Engineer: The target is a DUF892 family protein from Pseudomonas urmiensis.

Target sequence: MTKIPGNLNVKETTKFCLLAADRIAHTHNTFTKNIGKQTSDLQNLIDTLFNSTPSPQLDINTTLEAIKQLIPDTEDYCSSLASQAQCAAICTYYSAEYILKQDIKLAEYAIGKVLESIDIYGKHIDDLTKSELAWQNELAKIIKTRSLTLEEIRAINRHHSIPSAHPDL

Starting minibinder sequence: MSESEAVRERWVARFERMLDDAFENMDEEDQEAAREMLAALRAGDADAAERLRRELRPEALPPHETRSLIGAYRRFLEREQ

This is the structural model for those sequences.
Amino acid sequence: MTKIPGNLNVKETTKFCLLAADRIAHTHNTFTKNIGKQTSDLQNLIDTLFNSTPSPQLDINTTLEAIKQLIPDTEDYCSSLASQAQCAAICTYYSAEYILKQDIKLAEYAIGKVLESIDIYGKHIDDLTKSELAWQNELAKIIKTRSLTLEEIRAINRHHSIPSAHPDL
Amino acid sequence: MSESEAVRERWVARFERMLDDAFENMDEEDQEAAREMLAALRAGDADAAERLRRELRPEALPPHETRSLIGAYRRFLEREQ
């Protein structure tokens, strides 16, 4: 059962979830490249969500629809990489839905997609799971202390990315 | 508990959570199919689970997520063999 560590407020929880999506977004980029589609579309939506303060000017429903269009249909693509790409898109979707609804279950669902991506990857699962849970605890502390800029946090966070499955698997 | 058993339990727990969240919105036929699907997953029979998933109406469960979970679980089971 995936729980959000610490006593994060809504804005901090939003960052926490989007940083989780950032740790697996590269699986979506790799997937789209392998099938000859536009890469970085999901990453761009994650960036948009990071840069939005809760604002009447951000149309979150338009963003939710754009993310939905990026969710791979695994009837069409039956690889582990496609399933990881789906985790990334759905993690982003739950994060955006959390911004709209502020229901903690959505944040928990988003975080759970990272652990699911590890299980899909299928190698070194125990080590990767322990490392991910440790990073989640450390990341919550980093966000809460507000000692680093978002750019600095994102740079460190990328070192904790979940590995991509080989596209032929 | 072995690593494979721990991973299998996490897959089953993901299905249980998804079904529990949706169960009260299902009619009796969908509820029975969902119970049978979970039993198939617990038994390690991803093919039976997929057949039962296809019996559920699309509004009962999110179809993209459900298909992804069963497919990934099938690949995990294949690697154990």
């Amino acid at each position: 059962m995936t729980k959000i560590p610490g006593n994060l407020n809504v804005k901090e929880t939003t960052k926490f979830c989007l940083l989780a999506a950032d740790r697996i977004a590269h699986t979506h980029n790799t997937f789209t490249k392998n099938i000859g589609k536009q890469t970085s579309d999901l990453q761009n939506l994650i960036d948009t969500l990071f840069n939005s303060t809760p604002s009447p000017q951000l149309d979150i429903n338009t963003t939710l629809e754009a993310i939905k269009q990026l969710i791979p249909d695994t009837e069409d693509y039956c690889s582990s990489l496609a399933s990881q790409a789906q985790c990334a898109a759905i993690c982003t979707y739950y994060s955006a839905e959390y911004i709209l609804k502020q229901d903690i279950k959505l944040a928990e669902y988003a975080i759970g997609k990272v652990l699911e991506s590890i299980d899909i990857y299928g190698k070194h699962i125990d080590d990767l799971t322990k490392s991910e849970l440790a990073w989640q605890n450390e990341l919550a502390k980093i966000i809460k202390t507000r000692s680093l800029t978002l750019e600095e946090i994102r740079a460190i966070n990328r070192h904790h990315s979940i590995p991509s499955a080989h596209p032929d698997l | 508990m072995s690593e494979s058993e721990a991973v299998r339990e996490r897959w089953v727990a993901r299905f249980e959570r998804m079904l529990d969240d949706a169960f009260e919105n299902m009619d009796e036929e969908d509820q029975e199919a969902a119970r049978e699907m979970l039993a198939a997953l617990r038994a390690g029979d991803a093919d039976a689970a997929e057949r039962l998933r296809r019996e559920l109406r699309p509004e009962a469960l999110p179809p993209h997520e459900t298909r992804s979970l069963i497919g990934a679980y099938r690949r995990f089971l294949e690697r154990e063999q």

Analyst: Every structure and effect described here comes from computational prediction, not measurement.

Engineer: Is the binder with R10V/R14V/R17M/R75Q predicted to bind less or more avidly than the starting design?

Analyst: Far less avidly, with no reliable placement on the target. In the starting binder, Arg10 and Arg14 form salt bridges with target Asp119, Arg17 forms one with target Glu108, and Arg75 hydrogen-bonds to target Ser80, Ser83 and the Cys78 backbone. Losing positive charge against an acidic surface is a likely cause, though no single replacement can be blamed. The start remains the working design.

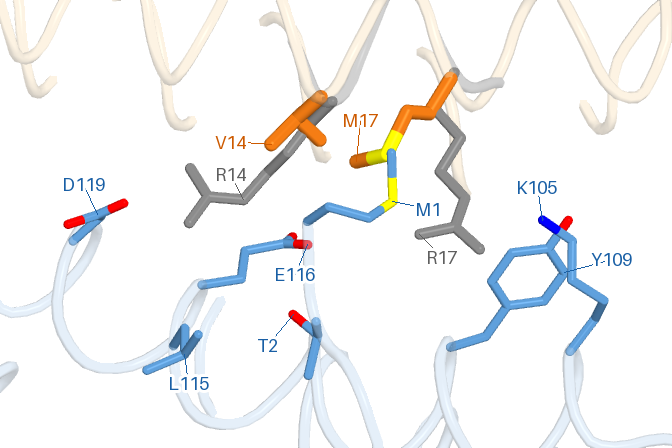
R17M and R14V overlaid on the earlier pose near target Tyr109, Glu116 and Asp119, with old side chains gray, new ones orange and target residues blue. These views use one predicted model apiece and draw its polar contacts as dashes; the discussion ignores those that don't recur across predictions.

Engineer: True or false: E3Y/E65D costs the binder some predicted binding.

Analyst: False; predicted binding is about the same. Binder Tyr3 rests against target Ile125, whereas Glu3 hydrogen-bonds to the backbone there and at Asp126. Binder Asp65 keeps the glutamate's contacts with target Ile90, Tyr94 and Lys113 and adds packing on Tyr94, but lies near the like-charged Glu116. Gains and losses may cancel. Neither replacement is kept.

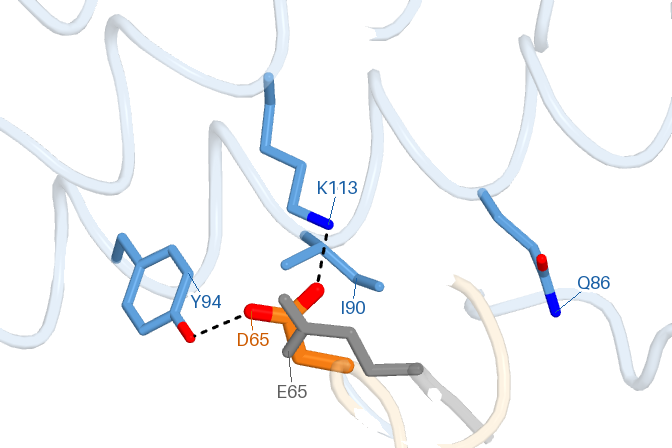
E65D with target Gln86, Ile90, Tyr94 and Lys113.

Engineer: Does R53P/E65D/R67M/L69P strengthen, weaken or preserve binding, by your estimate?

Analyst: Weakens it greatly, by this estimate, leaving the complex uncertain. Methionine cannot reproduce binder Arg67's salt bridges to target Asp73 and Glu75. Prolines also enter the third and fourth helices, one displacing binder Leu69 from against target Glu116, and may distort them. The working design stands.

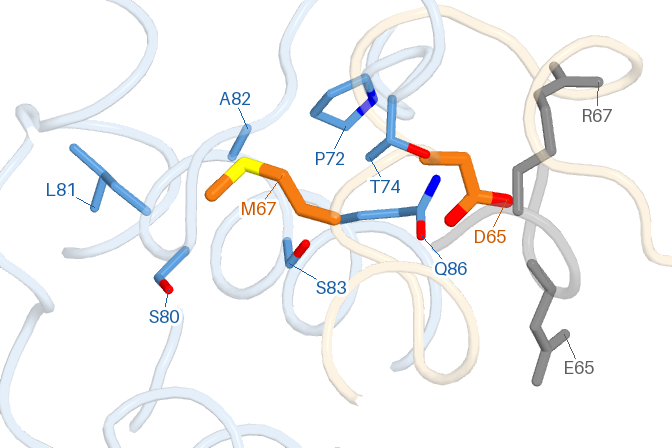
E65D and R67M overlaid on the earlier pose, with target Thr74, Ser83 and Gln86.

Engineer: Does R14A give the target a stronger predicted partner?

Analyst: No, a far weaker one, with no dependable binding position. Arg14, on the binder's first helix, lies against target Glu116 and pairs with Asp119. Alanine has neither the reach nor the charge for that. Because it is the only replacement, this step points directly to Arg14 as important, and the arginine stays.

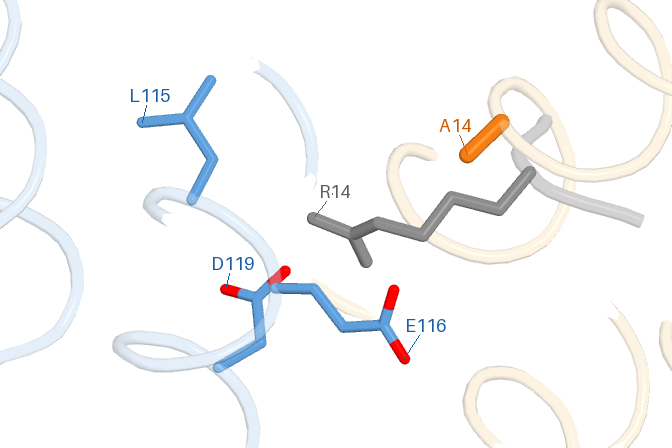
R14A beside target Leu115, Glu116 and Asp119.

Engineer: Is the R67S variant expected to bind less or more avidly?

Analyst: Far less avidly, and the prediction cannot settle on an arrangement. Arg67, on the binder's fourth helix, bridges to Asp73 and Glu75 in a target loop. Serine is polar but short and neutral, so this second acidic patch seems to need a long, positive partner too. Arg67 stays.

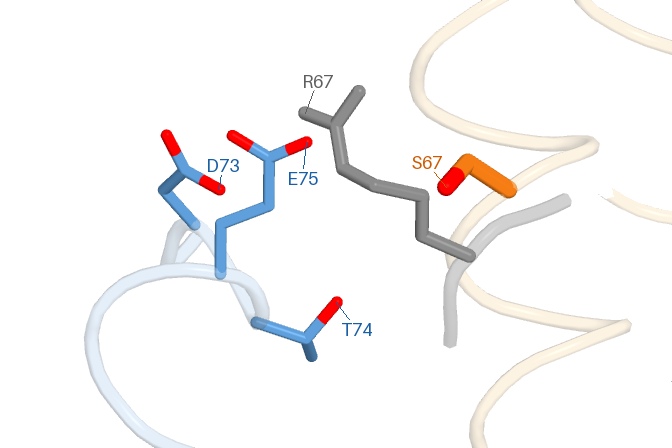
R67S beside target Asp73, Thr74 and Glu75.

Engineer: True or false: E3A/V7M/D21E/E50D loses binding in the prediction.

Analyst: True, a great deal is predicted to be lost, and the docking becomes unreliable. Alanine removes binder Glu3's hydrogen bonds, methionine needs more room than binder Val7 against target Asp119 and Ile125, and lengthening binder Asp21 may upset its hydrogen bond to target Tyr109. Binder position 50 stays acidic, having sat near target Glu75. The cause is unresolved, and the set is dropped.

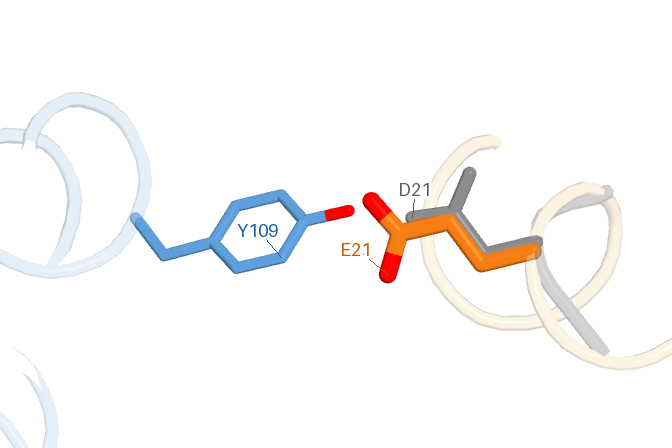
D21E overlaid on the earlier pose next to target Tyr109.

Engineer: What is your best estimate for E28P/E65D: is binding strengthened, weakened or preserved?

Analyst: Greatly strengthened, by this estimate, and this becomes the working design. Binder Asp65 again packs on target Ile90 and Tyr94, hydrogen-bonds to Tyr94 and pairs with Lys113, while binder His64 gains contact with target Lys68 and Ile71. Binder position 28 has no lasting target contact before or after, though proline might stiffen the start of the second helix. Since E65D brings no net gain alongside E3Y, it cannot simply take the credit.

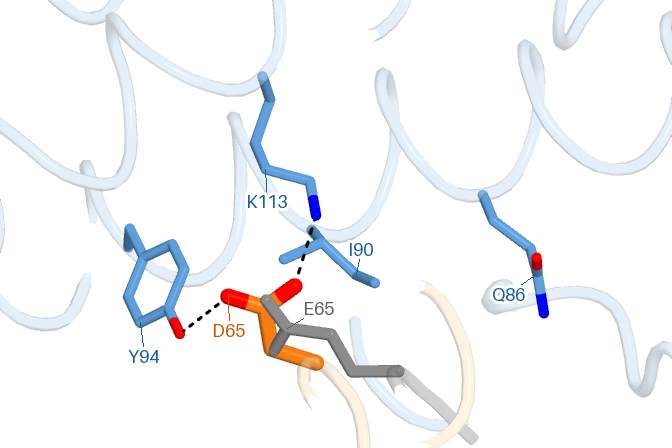
E65D among target Gln86, Ile90, Tyr94 and Lys113.

Engineer: Does H64E/D65E make a stronger predicted partner than that working design?

Analyst: No, a far weaker one, so it is discarded. Binder Glu64 only grazes target Ile71, Thr74 and Gln86, where the histidine sits against Lys68 and Ile71. Binder Glu65 keeps the salt bridge to target Lys113 but loses both packing and hydrogen bonding with Tyr94. Binder Ser68 also stops packing on target Gln86. The fourth helix appears less well seated, and either replacement could be responsible.

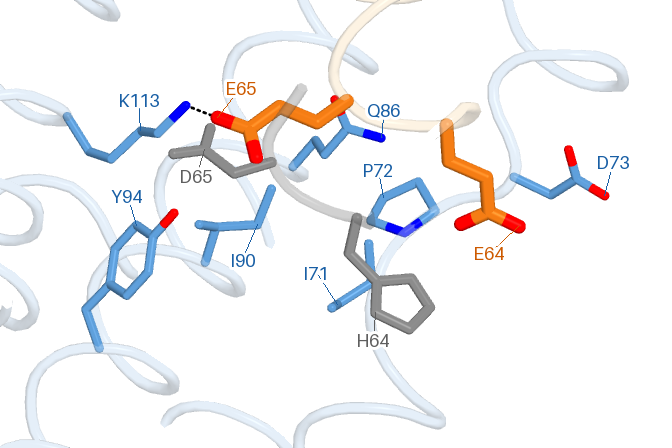
H64E and D65E with target Ile71, Gln86, Tyr94 and Lys113.

Engineer: Should W11H/H64P/R67K/R75L bind less or more avidly, according to the prediction?

Analyst: Far less avidly, with no trustworthy complex. Histidine offers less surface than binder Trp11, which covers target Glu116, Asp119 and Ile120. Leucine cannot make binder Arg75's hydrogen bond to target Ser83, and proline removes binder His64's side-chain contacts. Lysine keeps the charge at binder position 67, but cannot be judged in this company. None is kept.

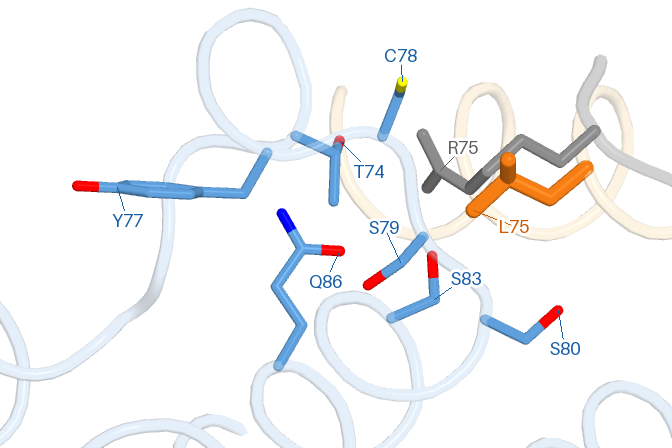
R75L near target Cys78, Ser79, Ser80 and Ser83.

Engineer: True or false: V7H/R14Q/R17K/R79L is expected to cost binding.

Analyst: True, the expected loss is large, and the binder's position is unclear. Glutamine gives up binder Arg14's salt bridge to target Asp119, which fits the alanine result. Leucine also forfeits binder Arg79's hydrogen bonds to target Ser80 and the Ile120 backbone, while the other replacements alter side chains touching target Asp119, Glu108 and Tyr109. The working design is unchanged.

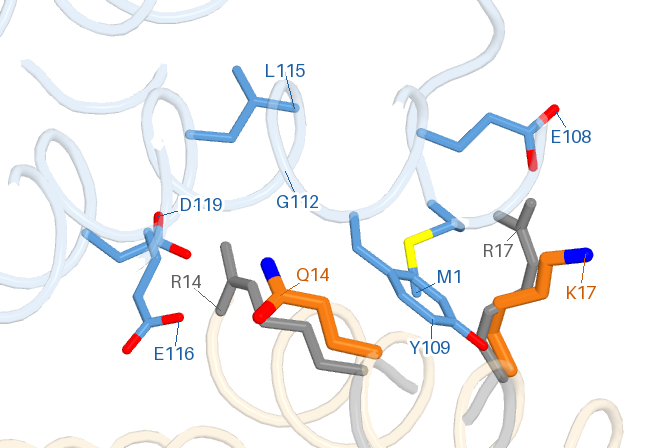
R17K and R14Q with target Glu108, Tyr109, Glu116 and Asp119.

Engineer: Do you estimate that A48E strengthens, weakens or preserves binding?

Analyst: Strengthens it, by this estimate, and it joins the working design. Position 48, on the binder's third helix, makes no persistent target contact as alanine or glutamate. Some way off, binder Arg17 picks up contact with target Met1. The contacts do not really explain the gain, which may be indirect.

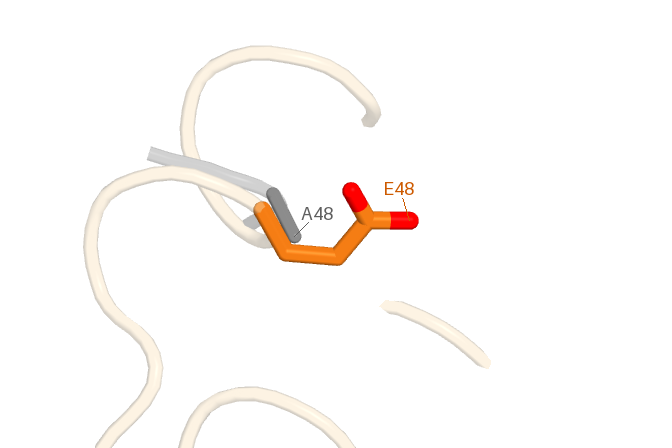
A48E, with no target residue near enough to be drawn.

Engineer: Is the target predicted to find a stronger partner in E3M/R14G/M18W/D65Y?

Analyst: No, a far weaker one that cannot be placed with confidence. Glycine removes binder Arg14's salt bridge and tends to destabilize helices. Tyrosine sacrifices binder Asp65's pairing with target Lys113, and tryptophan may crowd target Tyr109, where binder Met18 rests. Methionine at binder position 3 would remove a like-charge clash with target Asp126, but any benefit is hidden. The set is dropped.

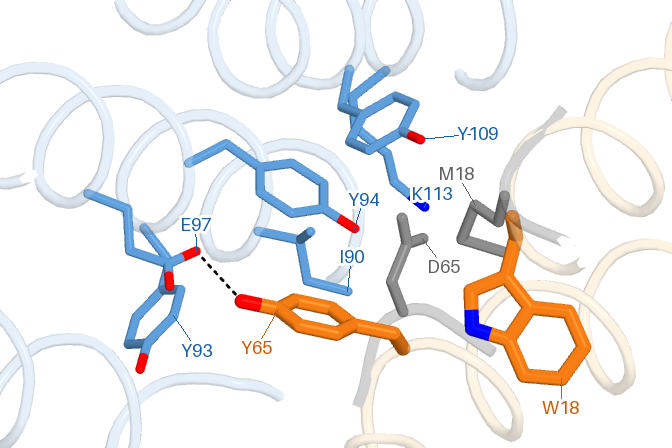
D65Y and M18W near target Ile90, Tyr94, Tyr109 and Lys113.

Engineer: Is E3A/D21E/R67A/R79L predicted to bind less or more avidly?

Analyst: Far less avidly, with the docking again in doubt. Alanine removes binder Arg67's salt bridges to target Asp73 and Glu75, as serine does, which could be enough. Binder Arg79's hydrogen bond to target Ser80 goes too, and binder Asp21's fit against target Lys105 and Tyr109 may suffer. Nothing carries forward.

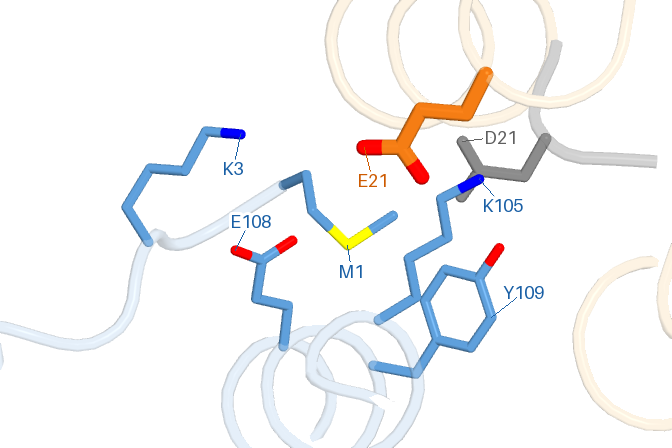
D21E with target Lys105, Glu108 and Tyr109.

Engineer: True or false: E3M/R10Q/R14L/L69A gives up predicted binding.

Analyst: True, much of it, and no convincing complex emerges. Binder Arg10 and Arg14 both pair with target Asp119, and neither glutamine nor leucine supplies their charge. Leucine's bulk evidently does not rescue this set. Binder Leu69 only brushes target Glu116, so it has little direct contact to lose. The working design holds.

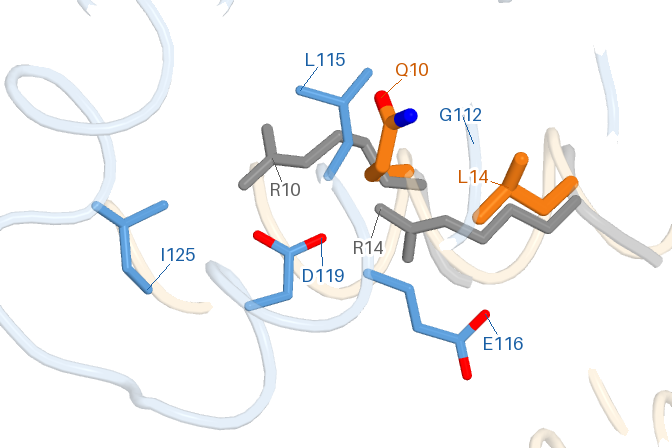
R14L and R10Q overlaid on the earlier pose, near target Glu116, Asp119 and Ile125.

Engineer: By your estimate, is binding strengthened, weakened or preserved with R14H/H64E/D65W/L69F?

Analyst: Greatly weakened, by this estimate, with no well-defined binding mode. Histidine is shorter than binder Arg14 and mostly neutral, so it probably serves target Asp119 poorly. Tryptophan replaces binder Asp65's charged contact with target Lys113 by a large ring, and phenylalanine adds bulk nearby. H64E's own effect cannot be separated, and the set is not adopted.

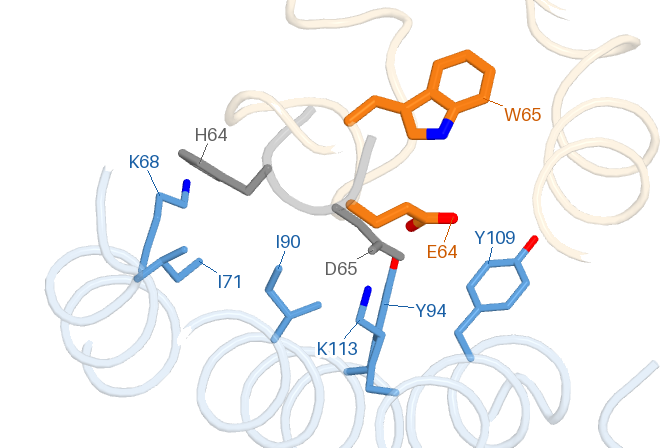
D65W and H64E overlaid on the earlier pose, with target Lys68, Ile71, Tyr94 and Lys113.

Engineer: Does A22H/E29D/L38K/H64E give the target a stronger partner in the prediction?

Analyst: Yes, a stronger predicted partner, and all four enter the working design. Binder His22 reaches target Tyr109, which alanine does not. Binder Glu64 keeps the histidine's packing on target Lys68 and Ile71 and adds a salt bridge to Lys68. Binder Arg17 gains a hydrogen bond to the target's Thr2 backbone, while binder positions 29 and 38 remain outside the interface. No replacement earns sole credit. H64E also appears in two much weaker variants, both lacking binder Asp65, so its value may depend on that neighbor.

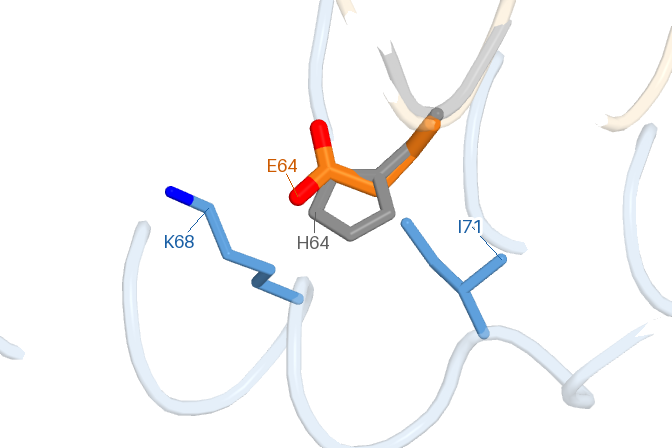
H64E with target Lys68 and Ile71.

Engineer: Is the M18L variant expected to bind less or more avidly?

Analyst: About equally avidly. Binder Leu18 lies against target Tyr109 just as the methionine does, suggesting that either medium-sized hydrophobic side chain suits the ring. Binder Arg17 loses its hydrogen bond to the target's Thr2 backbone without evident cost. The working design keeps Met18.

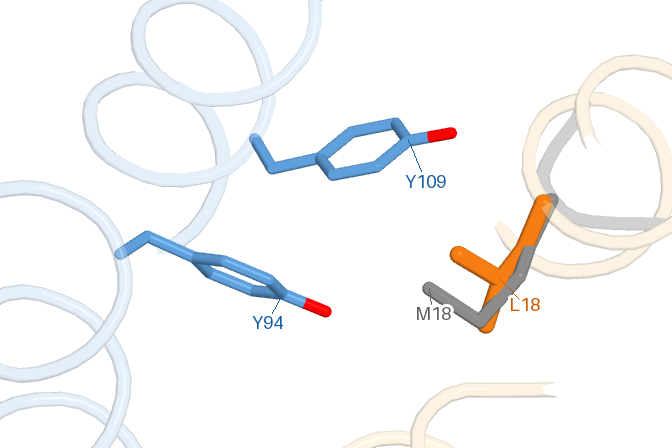
M18L near target Tyr94 and Tyr109.

Engineer: True or false: D21V/R54W/D65T/R75K costs predicted binding.

Analyst: True, the predicted loss is large. Binder Val21 still touches target Lys105 but loses Tyr109, and Trp54 gives up the arginine's salt bridge to target Glu75. Binder Thr65 scarcely meets target Tyr94 and no longer pairs with Lys113. Binder Lys75 bonds to the backbone of target Cys78 and Ser79 but lets go of Ser80. A new hydrogen bond from binder His22 to target Tyr94 apparently cannot offset these scattered losses, and the set is dropped.

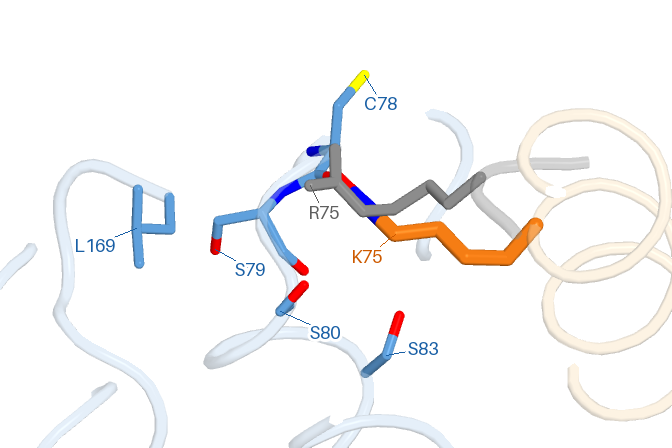
R75K with target Cys78, Ser79, Ser80 and Ser83.

Engineer: Which design comes out best overall?

Analyst: The one carrying A22H/E28P/E29D/L38K/A48E/H64E/E65D. It is predicted to bind far better than the start, with a confidently modelled interface.

Final sequence: MSESEAVRERWVARFERMLDDHFENMDPDDQEAAREMKAALRAGDADEAERLRRELRPEALPPEDTRSLIGAYRRFLEREQ

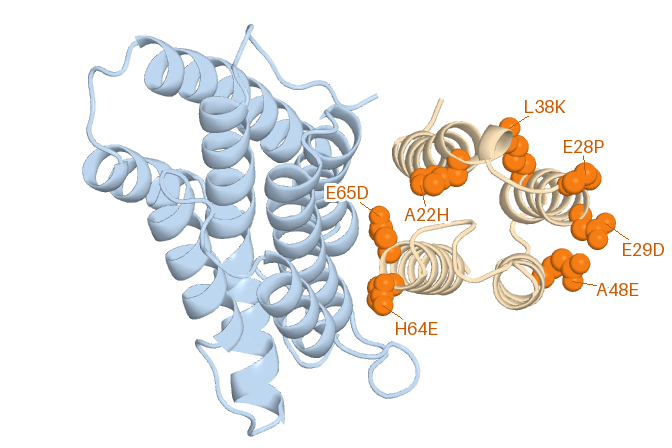
The whole final complex, with the target pale blue, the binder pale orange and side chains that differ from the start as orange spheres.

Engineer: What does this target want from a binder?

Analyst: The predictions favor matched charges along the binder's first and fourth helices. On the first, Arg10 and Arg14 meet target Asp119, and Arg17 meets target Glu108. Binder Trp11 gives broad packing around target Ile120. Target Tyr109 takes a hydrogen bond from binder Asp21 and packing from His22 and a methionine or leucine at position 18.

On the fourth helix, the predictions favor binder Glu64 and the shorter Asp65 together, facing target Lys68 and Lys113, with Asp65 also bonding to target Tyr94. Binder Ser68 hydrogen-bonds to target Gln86, and binder Arg75 and Arg79 to target Ser80. From the third helix, binder Arg54 pairs with target Glu75. Pro28 and Glu48 accompany gains without steady target contact.

Above all, the predictions argue against removing binder Arg14 or Arg67, each costly to replace alone, although Arg67's salt bridges are not among the final model's contacts. They also disfavor neutral residues at binder position 65 and prolines in the fourth helix, but that evidence comes only from combined replacements.